# Redesigning a minibinder against heme oxygenase

The target is heme oxygenase from an unclassified Ketobacter.

Target sequence: MSQFRQLLKQSIAGPHKRLEDLAVMKVYSNGNASLDQYLAVTEGLYEFWINHQPRTDRLPNRFHQFYSRYLSALEQDVGERRTAHAKTPVNEIAFFYVLLGSGLGARVIRQRYQDNTLPQKNIDHLAQNSAPLWKTFIAEQLNTVPESEHGAITGEAHHLFTTLYNNIVTI

Starting binder: KKKKLTKEERKEVIKKLEELMKSGDEDGALDLLYDFINEGVDDDSIDEVLDAASNEFYYFIFFFFF

Every structure and outcome here comes from prediction rather than measurement, so effects on binding are informed guesses.

## Round 1: Ser54Ala

Ser54, in the binder's third helix, hydrogen-bonds to target Arg112. With alanine there, the design ranks about level with the start, which remains the current lead. Ala54 rests against target Val108, and this nonpolar contact may offset the lost bond.

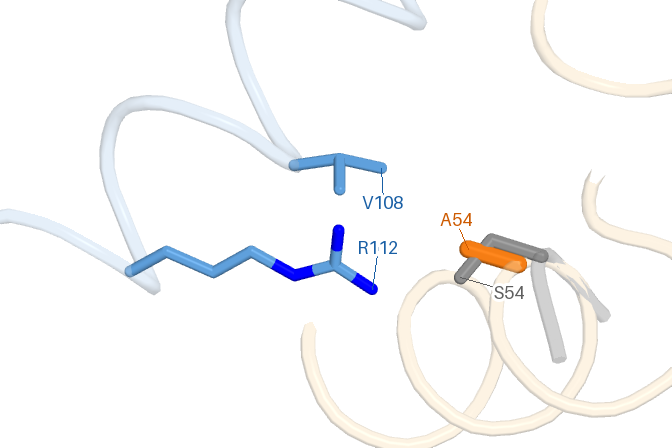
Ser54Ala near target Val108 and Arg112, with the old side chain gray, the new one orange and target residues blue. The close-ups each come from a single predicted structure, whose polar contacts are dashed; some don't hold up in repeat predictions, and the text doesn't count them.

## Round 2: Asp51Met

On the same helix, Asp51 forms a salt bridge with target Arg112. The methionine variant ranks better and becomes the current lead.

Met51 lies across target Val108, Gln111 and Arg112. Binder Asp47 also gains a salt bridge with target Arg110, and binder Leu50 reaches target Leu104. A long, flexible, nonpolar side chain probably covers this patch more usefully than a short charged one.

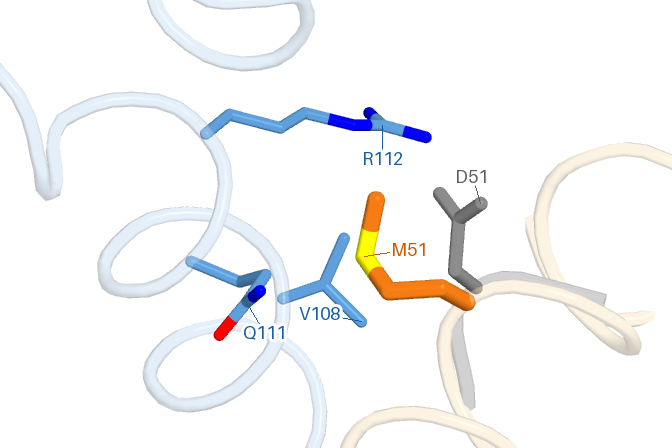
Asp51Met with target Val108, Gln111 and Arg112.

## Round 3: Leu50Arg

Binder Leu50 sits against target Leu104 and Arg107. Arginine scores far below the current lead and is dropped. The model cannot place this variant reliably, so its contacts are unknown. A bulky positive group is likely unwelcome between a leucine and another arginine.

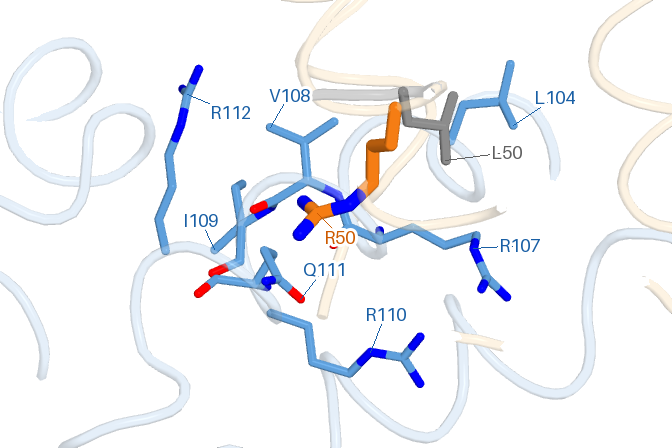
Leu50Arg laid onto the earlier pose, near target Leu104 and Arg107 through Arg112.

## Round 4: Asn38Ile + Phe64Ser

Asn38, in the binder's second helix, touches target Ala131 and hydrogen-bonds to its backbone. Phe64, in the binder's C-terminal tail, touches target Gly105. Together the changes leave the ranking about the same, and neither is kept.

Ile38 trades the hydrogen bond for contact with target Ala131, Pro132 and Lys135. Ser64 meets target Ser102 and makes a backbone hydrogen bond to target His16. Both could be neutral, or they could cancel.

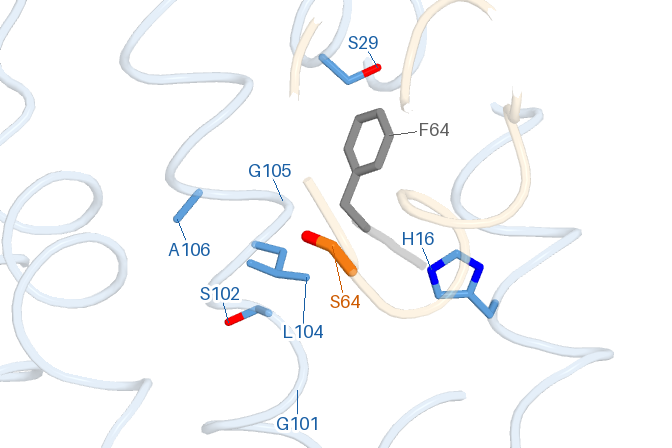
Phe64Ser near target His16, Gly101, Ser102 and Gly105.

## Round 5: Phe66Pro

The binder's last residue, Phe66, contacts target Leu45 and Ser102. Proline scores on a par with the current lead and is set aside. It touches target Leu19 instead, suggesting that the tail has no strongly preferred seat in this design.

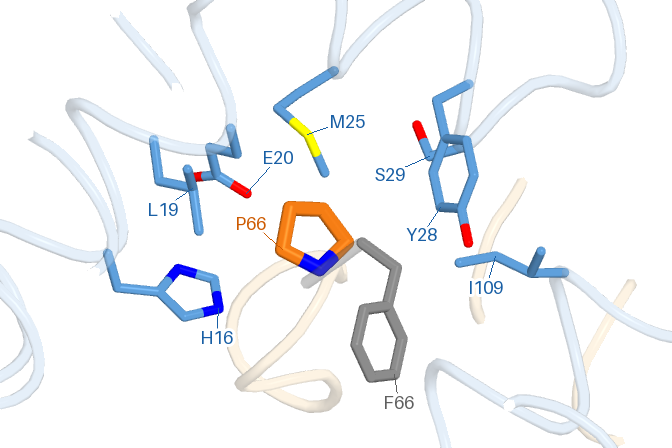
Phe66Pro near target His16, Leu19, Glu20 and Met25.

## Round 6: Ile61Phe

Ile61, in the binder's tail, only grazes target His16 and Glu20. The ranking hardly moves, so the current lead stays. Phe61 finds no lasting partner, and although binder Phe64 picks up target Ser102 and Phe161, there is no net benefit.

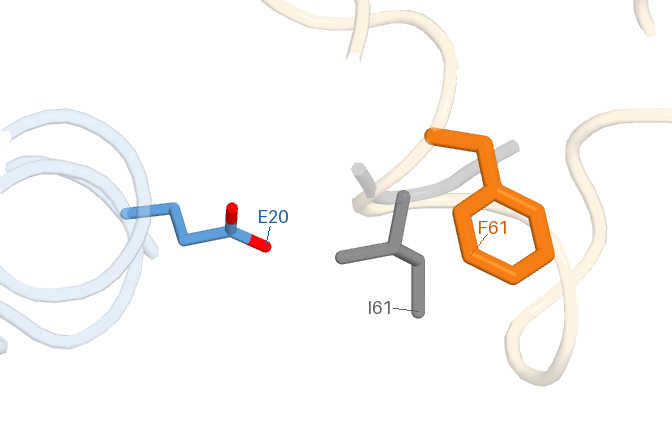
Ile61Phe beside target Glu20.

## Round 7: Phe63Leu

Binder Phe63 makes faint contact with target His16 and Gly101. Leucine ranks much the same and is not adopted. It merely brushes target His16 and Gly105, so neither side chain seems to contribute much in this arrangement.

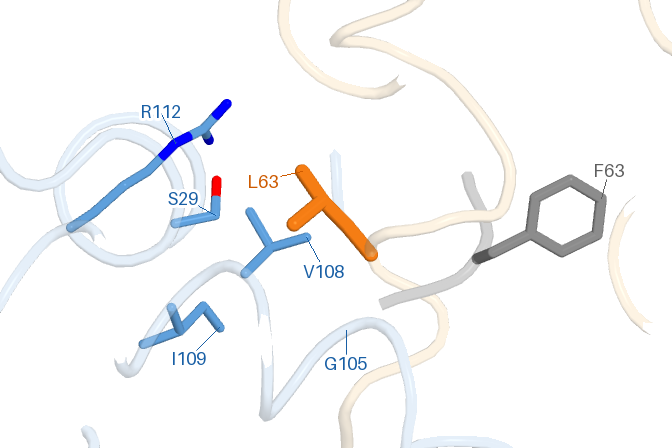
Phe63Leu near target Gly105, Val108 and Ile109, with the old binder laid onto the new pose.

## Round 8: Leu33Met

Leu33, in the binder's second helix, leans on target Leu104. Methionine scores above the current lead and is carried forward with Met51.

Met33 touches the same leucine, while binder Glu26 gains contact with target Lys9. The more flexible side chain may fit better, but the contacts do not clearly explain the gain.

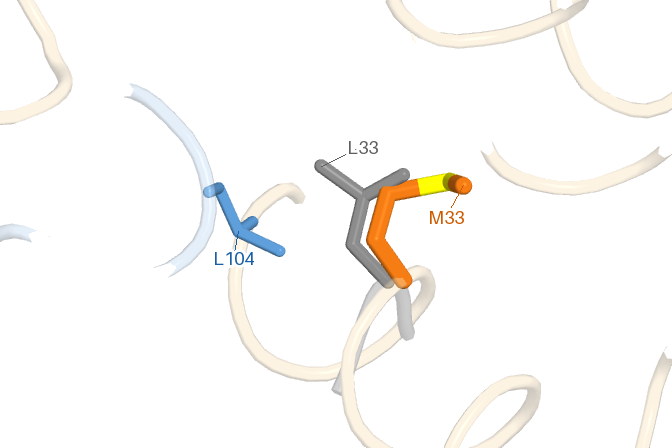
Leu33Met against target Leu104.

## Round 9: Phe62Leu

Binder Phe62 has no consistent partner on the target. The leucine variant is roughly tied with the current lead, which stands. Leu62 touches target Glu20 and makes a backbone hydrogen bond to target His16, but binder Phe65 leaves target Ser102, perhaps evening things out.

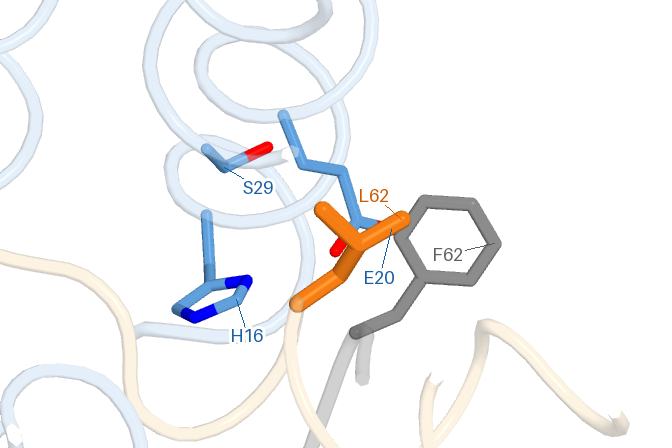
Phe62Leu with target His16, Glu20 and Ser29.

## Round 10: Phe66Pro

In the current lead, binder Phe66 lies against target Met25 and Ile109. Proline makes little difference to the ranking and is not retained. It contacts target Ser102 and Phe161. These ever-changing partners again suggest an unsettled tail.

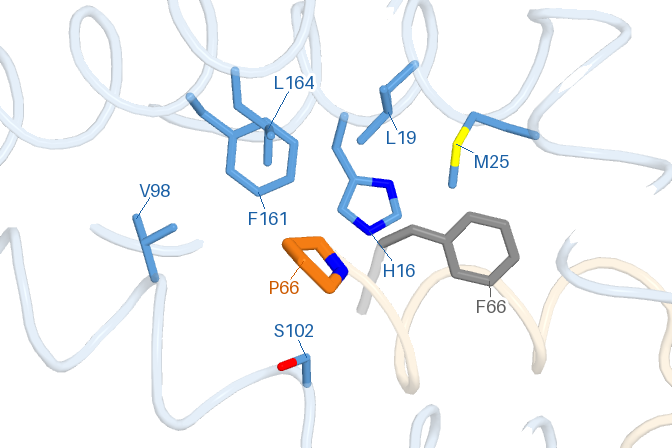
Phe66Pro near target Met25, Ser102 and Phe161.

## Round 11: Phe62Lys + Phe65Asn

Binder Phe62 still lacks a stable contact, while binder Phe65 touches target Ser102. The double change ranks far better, and both residues join the current lead.

The pose shifts. Lys62 rests against target Glu20, and Asn65 forms a backbone-to-backbone hydrogen bond with target Gly101. Binder Phe63 gains a backbone hydrogen bond to target Glu20, and binder Leu50 and Ser54 both reach target Val108. Binder Asp27 loses its salt bridge with target Arg5.

Breaking up five consecutive phenylalanines with two polar residues may let the remaining three settle into one arrangement. Neither change is tested alone, so the credit belongs to the pair.

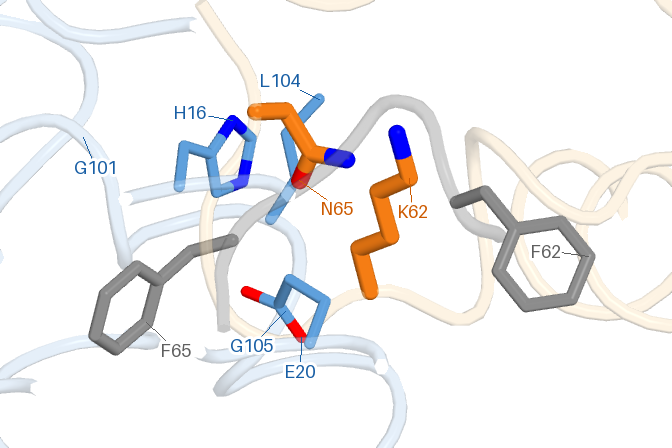
Phe62Lys + Phe65Asn near target His16, Glu20 and Gly101, with the old binder laid onto the new pose.

## Round 12: Phe66Pro

Binder Phe66 now contacts target Ile12, His16, Tyr97, Val98, Gly101 and Phe161, and makes a backbone hydrogen bond to target Lys9. This time proline ranks far worse and is discarded.

Pro66 loses target His16, Val98 and the bond to Lys9, and binder Phe63 loses its bond to target Glu20. Proline is smaller, restricts the backbone and has no amide hydrogen. An unsettled tail apparently tolerates this, whereas a closely fitted one does not.

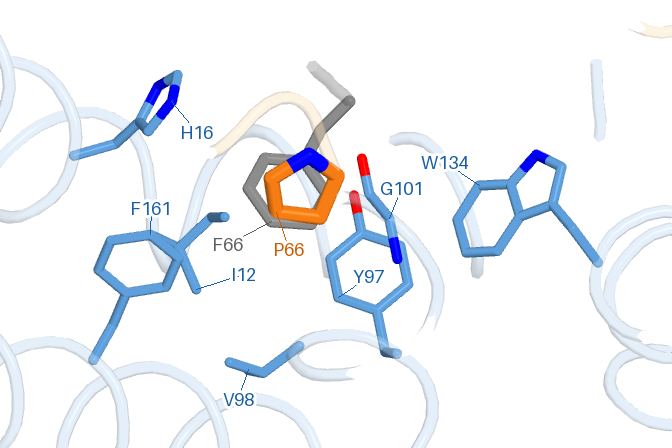
Phe66Pro among target Ile12, His16, Tyr97, Val98 and Phe161.

## Round 13: Ser54Ala + Phe66Pro

Binder Ser54 touches target Val108 and hydrogen-bonds to target Arg112, while binder Phe66 occupies the pocket just described. The pair scores far below the current lead and is not kept.

Ala54 retains only Val108, and Pro66 sheds the same contacts as before. A new salt bridge between binder Lys62 and target Glu20 does not compensate. Proline alone already causes a large drop, making it the likely main cause.

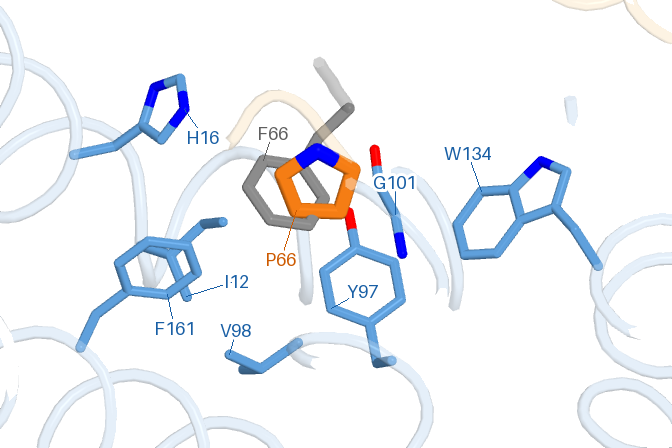
Phe66Pro, from the double change, near target Ile12, Tyr97, Gly101 and Phe161.

## Round 14: Ile61Phe

Binder Ile61 now skims target Ser29 and Asn30. Phenylalanine ranks worse, so isoleucine stays. Phe61 reaches target Val108, but binder Asn55 loses its hydrogen bond to target Arg112. The ring, harmless in round 6, may now crowd the area where the third helix meets the target.

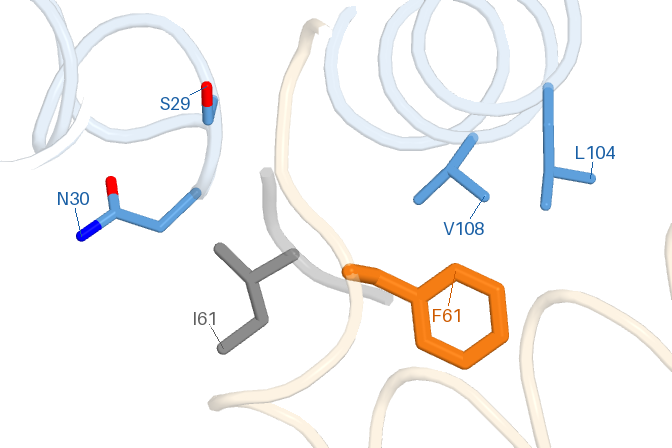
Ile61Phe with target Ser29, Asn30, Leu104 and Val108.

## Round 15: Leu30Lys

Leu30, in the binder's second helix, lightly touches target Arg5, Leu104 and Trp134. With lysine, the design scores far below the current lead, and the change is dropped.

Lys30 contacts target Leu104, while distant interactions disappear: binder Ser54, Phe63 and Phe64 lose links to target Arg112, Glu20 and His16, respectively. A positive charge near nonpolar residues and an arginine may disturb how the whole binder sits.

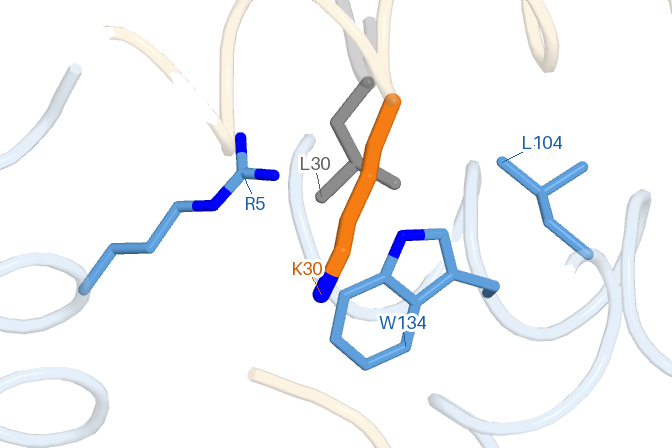
Leu30Lys with target Arg5, Leu104 and Trp134.

## Round 16: Ile46Val + Phe66Pro

Ile46, in the binder's third helix, rests against target Arg107, and binder Phe66 fills its pocket. This combination ranks far worse, leaving the current lead in place.

Val46 keeps Arg107, but Pro66 holds only target Ile12, Tyr97 and Gly101, and binder Phe63 again loses its bond to target Glu20. Proline probably accounts for much of the drop, and valine's own effect is unknown.

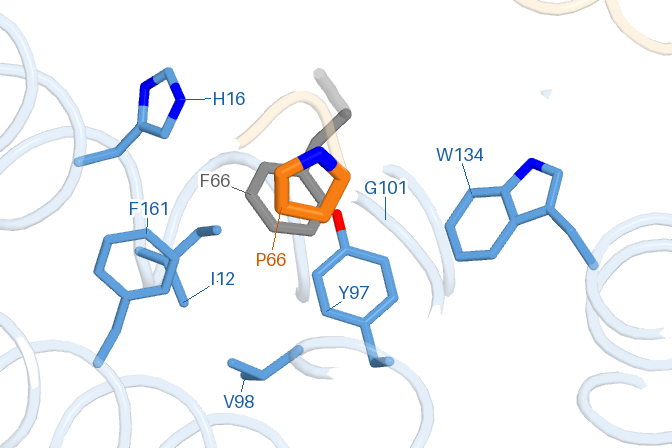
Phe66Pro, from the double change, near target Ile12, His16, Tyr97 and Gly101.

## The final design

The best design comes from round 11 and carries Leu33Met + Asp51Met + Phe62Lys + Phe65Asn. It ranks far better than the start, with a confidently predicted interface.

Final binder: KKKKLTKEERKEVIKKLEELMKSGDEDGALDLMYDFINEGVDDDSIDEVLMAASNEFYYFIKFFNF

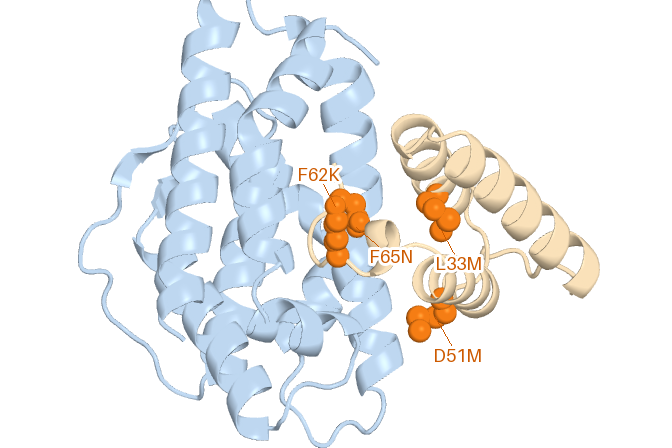
The final complex, with the target pale blue, the binder pale orange and changed side chains as orange spheres.

## What this target wants from a binder

The predictions favor a tail that combines aromatic anchors with polar spacers. Binder Phe63 lies among target Met25, Tyr28, Leu45 and Ile109; Phe64 among target Leu19, Val98, Phe161 and Leu164; and Phe66 among target Ile12, Tyr97 and Phe161. Only Phe66 is tested in this final arrangement. Lysine at 62 and asparagine at 65 are favored as a pair, and the tail's backbone hydrogen-bonds to target Lys9, His16, Glu20 and Gly101.

On the helices, the model prefers nonpolar side chains around target Leu104 and Val108: leucine at binder positions 30 and 50, and methionine at 33 and 51. Binder Tyr34 covers target Leu104, Ala131 and Trp134. Around this core, binder aspartates 27, 31, 35, 43 and 47 pair with the target's lysines and arginines, although their importance is untested.

The predictions argue against lysine at binder position 30, arginine at 50 and, once the tail is seated, phenylalanine at 61 or proline at 66. A change that looks harmless in a loosely placed segment needs checking again after that segment settles.